User: The target is a polymerase nucleotidyl transferase domain-containing protein from Pseudomonadota.

Target sequence: MARHHATFSTRSAKRAAEIFVDRLRDRYDVERAILFGSRARGDHRPDSDVDLAIVLRGERQDFIGTKLDMAGIAFDVMLETGLLVQAFPIWGDDLAHPERFANPTLIRAIASEGIGVA

Starting nanobody, numbered sequentially: QVKLEESGGGSVQTGGSLRLTCAASGRAFIVLRAGWFRQAPGKEREFVSGINFINGETGYADSVKGRFTISRDNAKNTVDLQMNSLKPEDTAIYYCAALILNLYTSGLDPPVYWGQGTQVTVSS

Backbone model:
């Protein structure tokens, strides 16, 4: 008789991520969402934010405007789920090219430790 | 520094009304979203109502639809919750939350601010 029991903080974060991505799809062509940060590493608190890289298809849009739009949607999701999503938009294949970003270390961390969630 | 303060809580009999106000204060900020949550003793915190400060869209938990009305004043940076037809089940600590872009410190990730909470008690 063997039992593996995981605490369900991951299920709550998965639900928040799924709701968030579903709402994003009304406005964006989302290829996939990648959980990263403390929740992907497993060293989070129960109230930690849900860090998501949002991989978008199509032409690159204004980064600042996109982040602010996603922050508003994330707040609306927090009203429903109690968890705040921190979204980081990435267009096309840019995830494979960390050198294109002001913070290449962050992009490498997303690529190496991220967990696909939608 | 941006701060949120709730006011308007208190005690009322079943069927009564209360109006809660949440005021944002500080320098060089823009309120993007705000909402109300509540927490009864022994229960998890739950969503009550939210409002988009940019376009005015509102949302309500099913348990309060038709009885509660959320509104905002962009000039005063306040969000109000008018609570009518109150029931004992509405007894809770009510919290204001807001998504606020602080022009000096927030950068690209505007934080969520929380108030300290205000008690609402509805007696039979």

Expert: All structures and binding changes here are computed predictions, not measurements.

User: What does R33E+F53W do to the nanobody?

Expert: It is predicted to bind much more weakly. R33 in CDR1 lies against target G72 and F75 and forms a salt bridge with D76, which glutamate would probably repel. F53 in CDR2 has no stable contact to lose. The variant has no reliable modelled placement, so its new contacts are unknown.

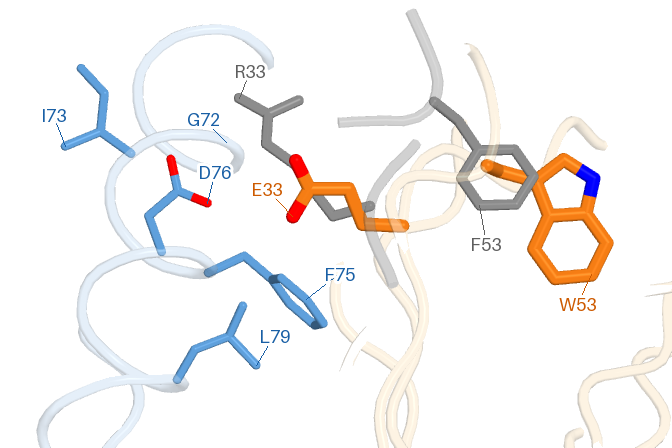
R33E+F53W near target G72, F75 and D76, with old side chains gray, new ones orange and target residues blue. Throughout, dashed lines are the polar contacts of just the one model drawn; the text goes by what most predictions agree on, which may be fewer bonds.

User: What about A34S+L99M?

Expert: Predicted binding is far weaker, with no dependable pose. L99 in CDR3 covers target A71 and F75, while A34 in CDR1 only grazes F75. Flexible methionine may fit this helical surface less well, though the added serine hydroxyl could also matter.

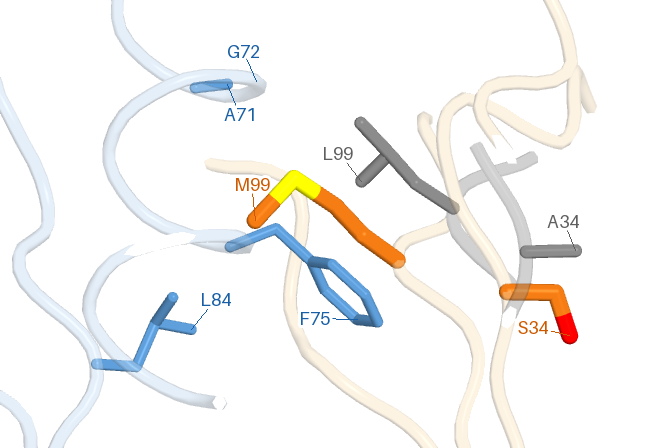
A34S+L99M beside target A71, G72 and F75.

User: And L99R+P110A?

Expert: This pair is also predicted to bind much more weakly. L99 and P110, both in CDR3, cover a nonpolar stretch formed by target L68, A71 and F75. Arginine brings charge to it and alanine offers less surface, which may explain why no convincing complex emerges.

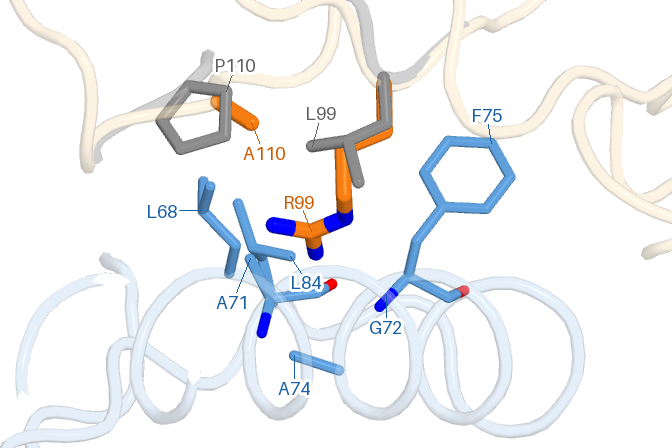
L99R+P110A overlaid on the earlier pose, near target L68, A71 and F75.

User: How does R33D+V112A fare?

Expert: Much weaker binding is predicted, and the placement is uncertain. Aspartate replaces the partner of target D76 with a like charge. Alanine shortens V112, the CDR3 residue nestled against target F75, M78 and L84. Either could be costly.

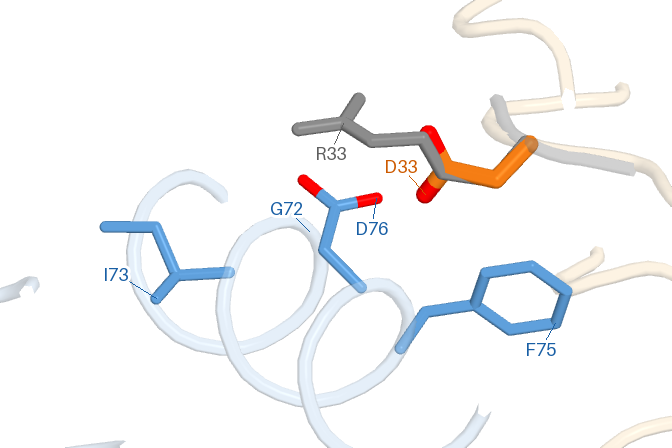
R33D overlaid on the earlier pose, near target G72, F75 and D76.

User: What happens with L99V+L108R?

Expert: The variant is predicted to bind more weakly. Valine has less reach toward target A71 and F75. L108 in CDR3 touches target F63, I64 and K67, so arginine would put a positive charge by nonpolar residues and a lysine. Without a trustworthy pose, both explanations are inferences.

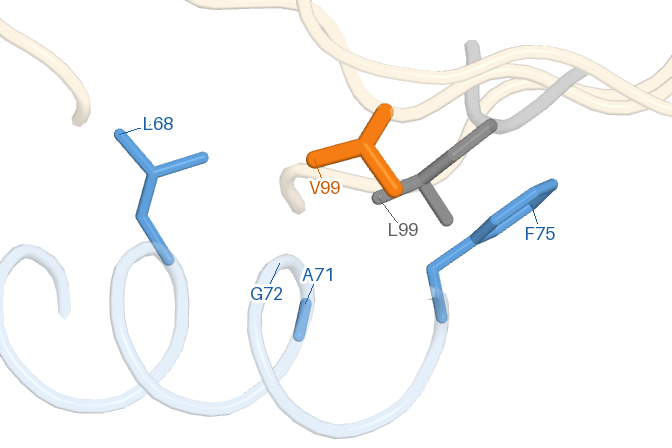
L99V beside target A71 and F75.

User: And G35L+L108F?

Expert: Binding is expected to be far weaker, and the model cannot place the nanobody reliably. G35 in CDR1 just brushes target F75, perhaps leaving no room for leucine. Phenylalanine keeps position 108 hydrophobic but presents a different shape to target F63, I64 and K67.

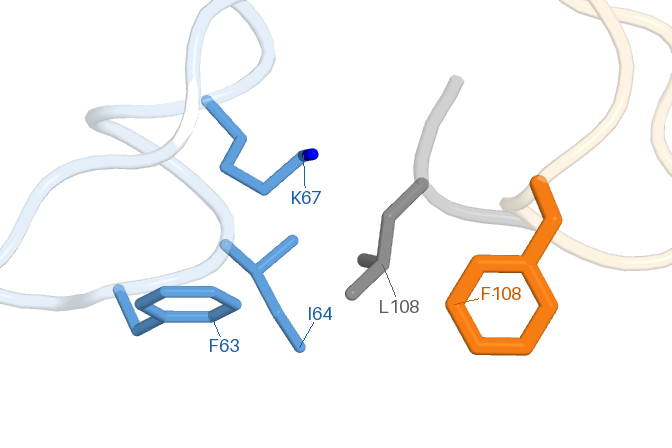
L108F overlaid on the earlier pose, near target F63, I64 and K67.

User: What does L99K+L108G give?

Expert: It gives much weaker predicted binding and no settled pose. Lysine would bring charge to target A71 and F75, while glycine removes the side chain that meets F63, I64 and K67. Two hydrophobic contacts are probably compromised together.

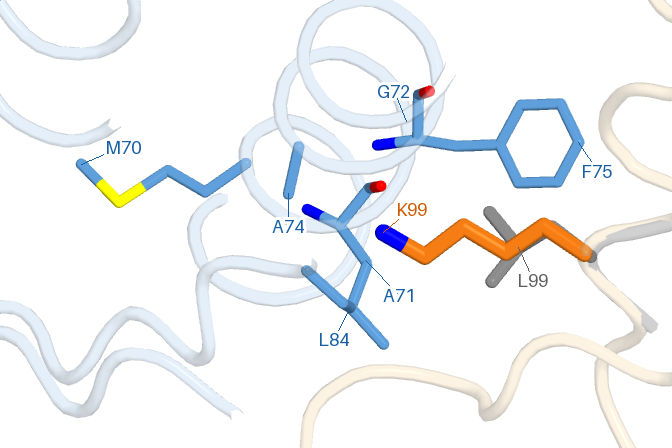
L99K overlaid on the earlier pose, near target A71 and F75.

User: How about R33S+I54D+D109E?

Expert: This one is predicted to bind more weakly. Serine cannot replace the salt bridge from R33 to target D76. Glutamate keeps the charge with which D109 in CDR3 pairs with target K67, but is longer, and I54 in CDR2 has no lasting contact. The new arrangement is unresolved.

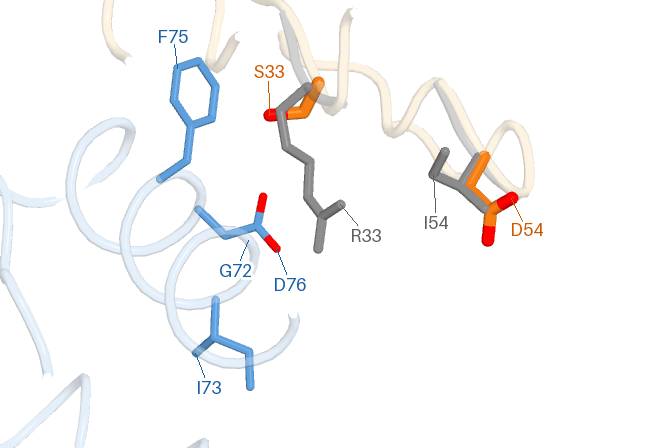
R33S+I54D overlaid on the earlier pose, near target G72 and D76.

User: And R33F+G50Y+A97M?

Expert: The prediction is much weaker binding, without a credible pose. Phenylalanine gives up the charge pairing with target D76. G50 in CDR2 and A97 in CDR3 lightly touch target L79 and F75, respectively, and their larger replacements might fit poorly.

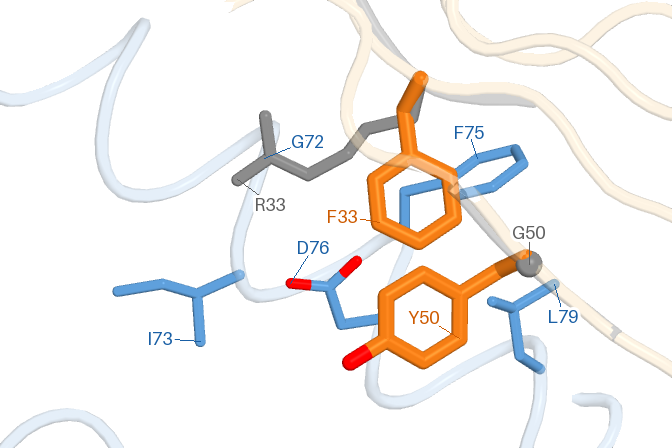
R33F+G50Y overlaid on the earlier pose, near target F75, D76 and L79.

User: What does A34T+L99V do?

Expert: It is predicted to bind more weakly, again with uncertain placement. Threonine enlarges a residue at the edge of target F75, and valine shortens one covering A71 and F75. Both valine variants lose ground, but each carries a second mutation.

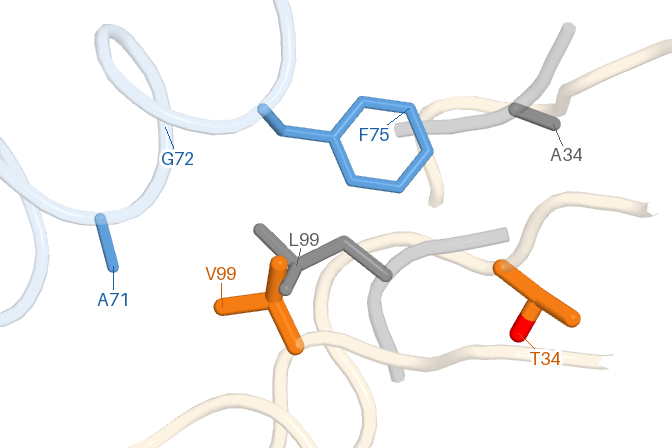
A34T+L99V beside target A71 and F75.

User: What about F29L+A97S?

Expert: This pair is predicted to bind more tightly and becomes the current lead. Where A97 only skims target F75, S97 rests against it, suggesting that a slightly larger side chain fills the space. Position 29 in CDR1 makes no consistent contact before or after, though an indirect effect is possible.

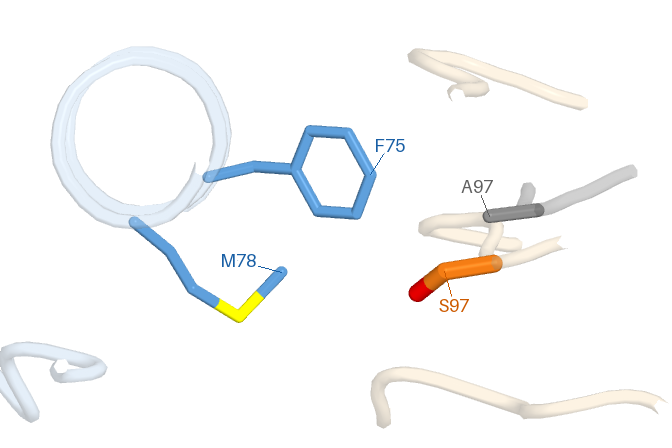
A97S beside target F75 and M78.

User: How does S97G+A98L compare with that lead?

Expert: It is predicted to bind far more weakly, with no reliable pose. Glycine removes the serine side chain that meets target F75. Neighbouring A98 has only a marginal contact with F75, and leucine there might disturb the base of CDR3.

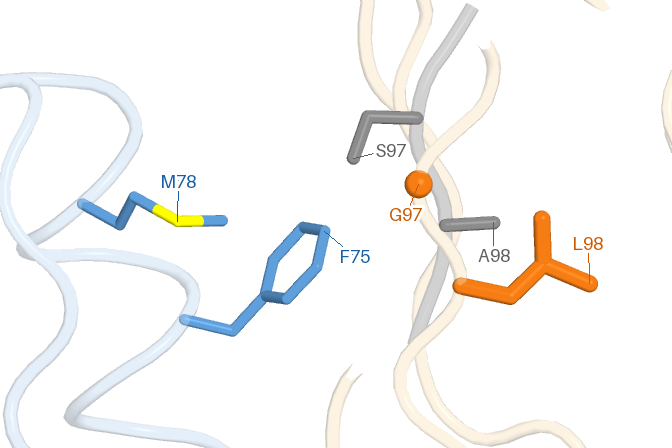
S97G+A98L near target F75 and M78.

User: And L101Y+Y104G+P110V?

Expert: Tighter binding is predicted, making this the current lead. In CDR3, Y101 lies against target L68, which leucine scarcely reaches, and V110 keeps proline's contacts with L68 and A71. Position 104 has no stable contact either way. The tyrosine's broad ring may help, and the gain comes even though L108 loses target I64 and D109 loses its salt bridge to K67.

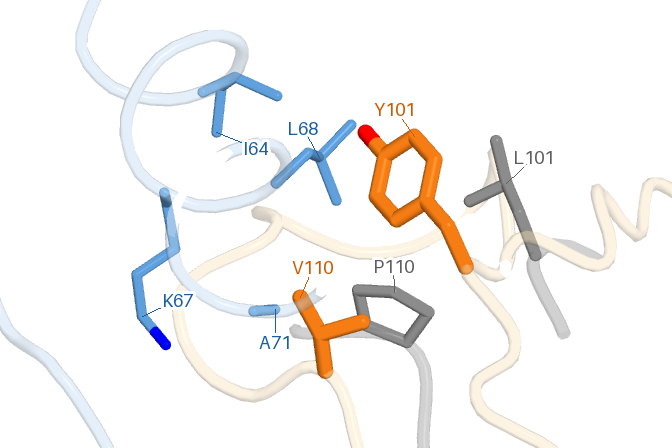
L101Y+P110V beside target K67, L68 and A71.

User: What happens with R33S+V110A?

Expert: The variant is expected to bind much more weakly, and its pose is unresolved. Serine forfeits R33's salt bridge and close fit against target D76, while alanine offers L68 and A71 less surface than valine does.

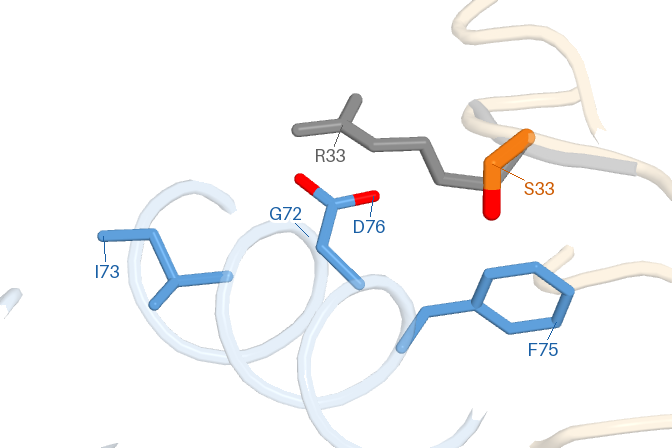
R33S overlaid on the earlier pose, near target G72, F75 and D76.

User: And S97A+Y101L+V110P?

Expert: Restoring these starting residues is predicted to weaken binding. A97 returns to a glancing contact with target F75, although L101 still meets L68. P110 leaves target L68 and A71 and only brushes Q86, and R33 fits less closely against D76. This supports keeping the lead's three residues as a group.

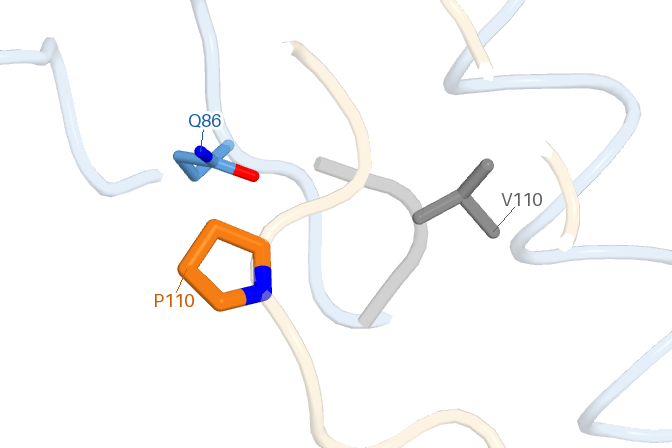
V110P near target Q86, with the old binder overlaid on the new pose.

User: What does A34F+G35Y do?

Expert: It is predicted to bind far more weakly. Two tiny residues at the margin of target F75 become aromatic, plausibly crowding the interface or the nanobody's own core. No dependable pose is available to distinguish these possibilities.

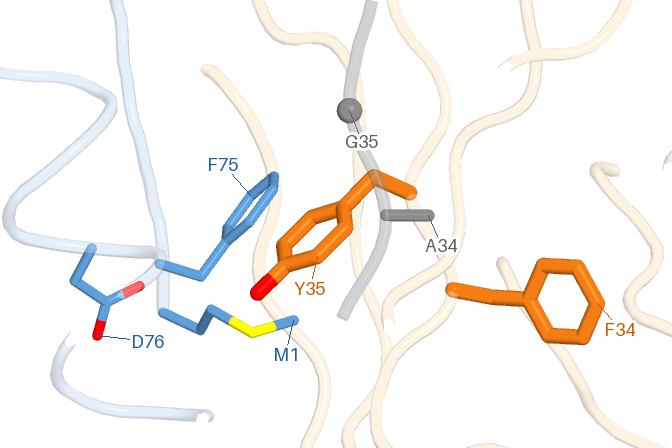
A34F+G35Y near target F75 and D76.

User: How about R33Y+A34M+Y101F?

Expert: Predicted binding is much weaker, with no convincing placement. Tyrosine cannot form R33's salt bridge to target D76, and methionine adds bulk near F75. Phenylalanine keeps the ring that meets target L68, so this says little about whether Y101 needs its hydroxyl.

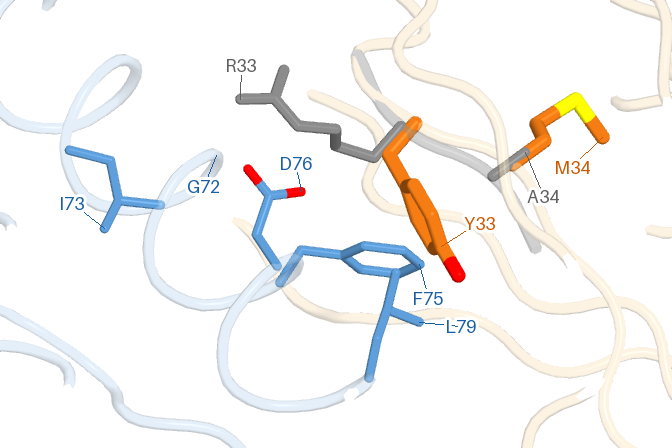
R33Y+A34M overlaid on the earlier pose, near target F75 and D76.

User: And G50R+L99I?

Expert: This variant is predicted to bind more tightly and becomes the current lead. R50 adds a second salt bridge to target D76 and lies along L79, which glycine hardly touches. I99 preserves leucine's contacts with target A71 and F75. Elsewhere, binder L32, Y101 and L108 gain target L68, I64 and F88, respectively, while F37, L108 and V110 lose M78, F63 and L68. The extra charge pair is a plausible cause, but neither mutation is tested alone.

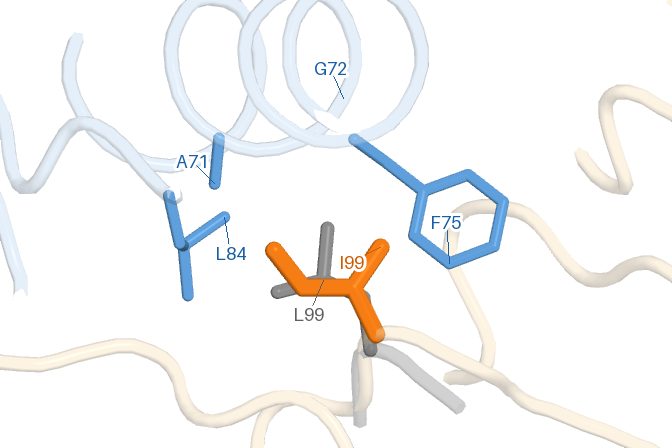
L99I beside target A71, G72 and F75.

User: Which design is best overall, and what does this target want?

Expert: The best carries F29L+G50R+A97S+L99I+L101Y+Y104G+P110V. It is predicted to bind much more tightly than the start, with a confidently modelled interface.

Its sequence is: QVKLEESGGGSVQTGGSLRLTCAASGRALIVLRAGWFRQAPGKEREFVSRINFINGETGYADSVKGRFTISRDNAKNTVDLQMNSLKPEDTAIYYCSAIIYNLGTSGLDVPVYWGQGTQVTVSS

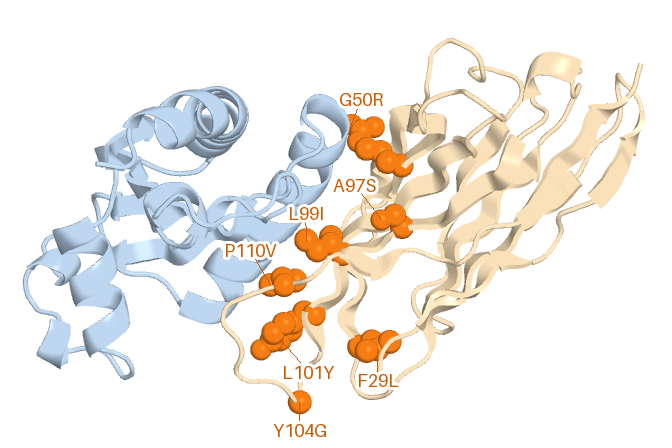
The final complex, with the target pale blue, the binder pale orange and side chains that differ from the start as orange spheres.

The predictions favor hydrophobic coverage of the target's helical face, with positive charge at its D76. Binder R33 and R50 both pair with that aspartate, and R33 also hydrogen bonds to the backbone of target G72. Every round replacing R33 weakens predicted binding, though always alongside other mutations.

Around target F75, the favored set is a small S97, a branched I99 that also covers A71, and V112, which also reaches M78 and L84. Binder L32 and aromatic Y101 cover target L68, while framework F37 and F47 meet L79. Binder L108 contacts target F88 and L106, V110 contacts A71, and the two make backbone hydrogen bonds to K67 and Q86, respectively. Binder D109 ends up near the like charges of target D49 and D51, a possible liability.

The predictions disfavor combinations that remove R33, enlarge binder positions 34, 35 or 98, put charge at 99, replace L108, or trim 110 or 112 to alanine. Because the mutations come in groups, these are patterns rather than isolated effects.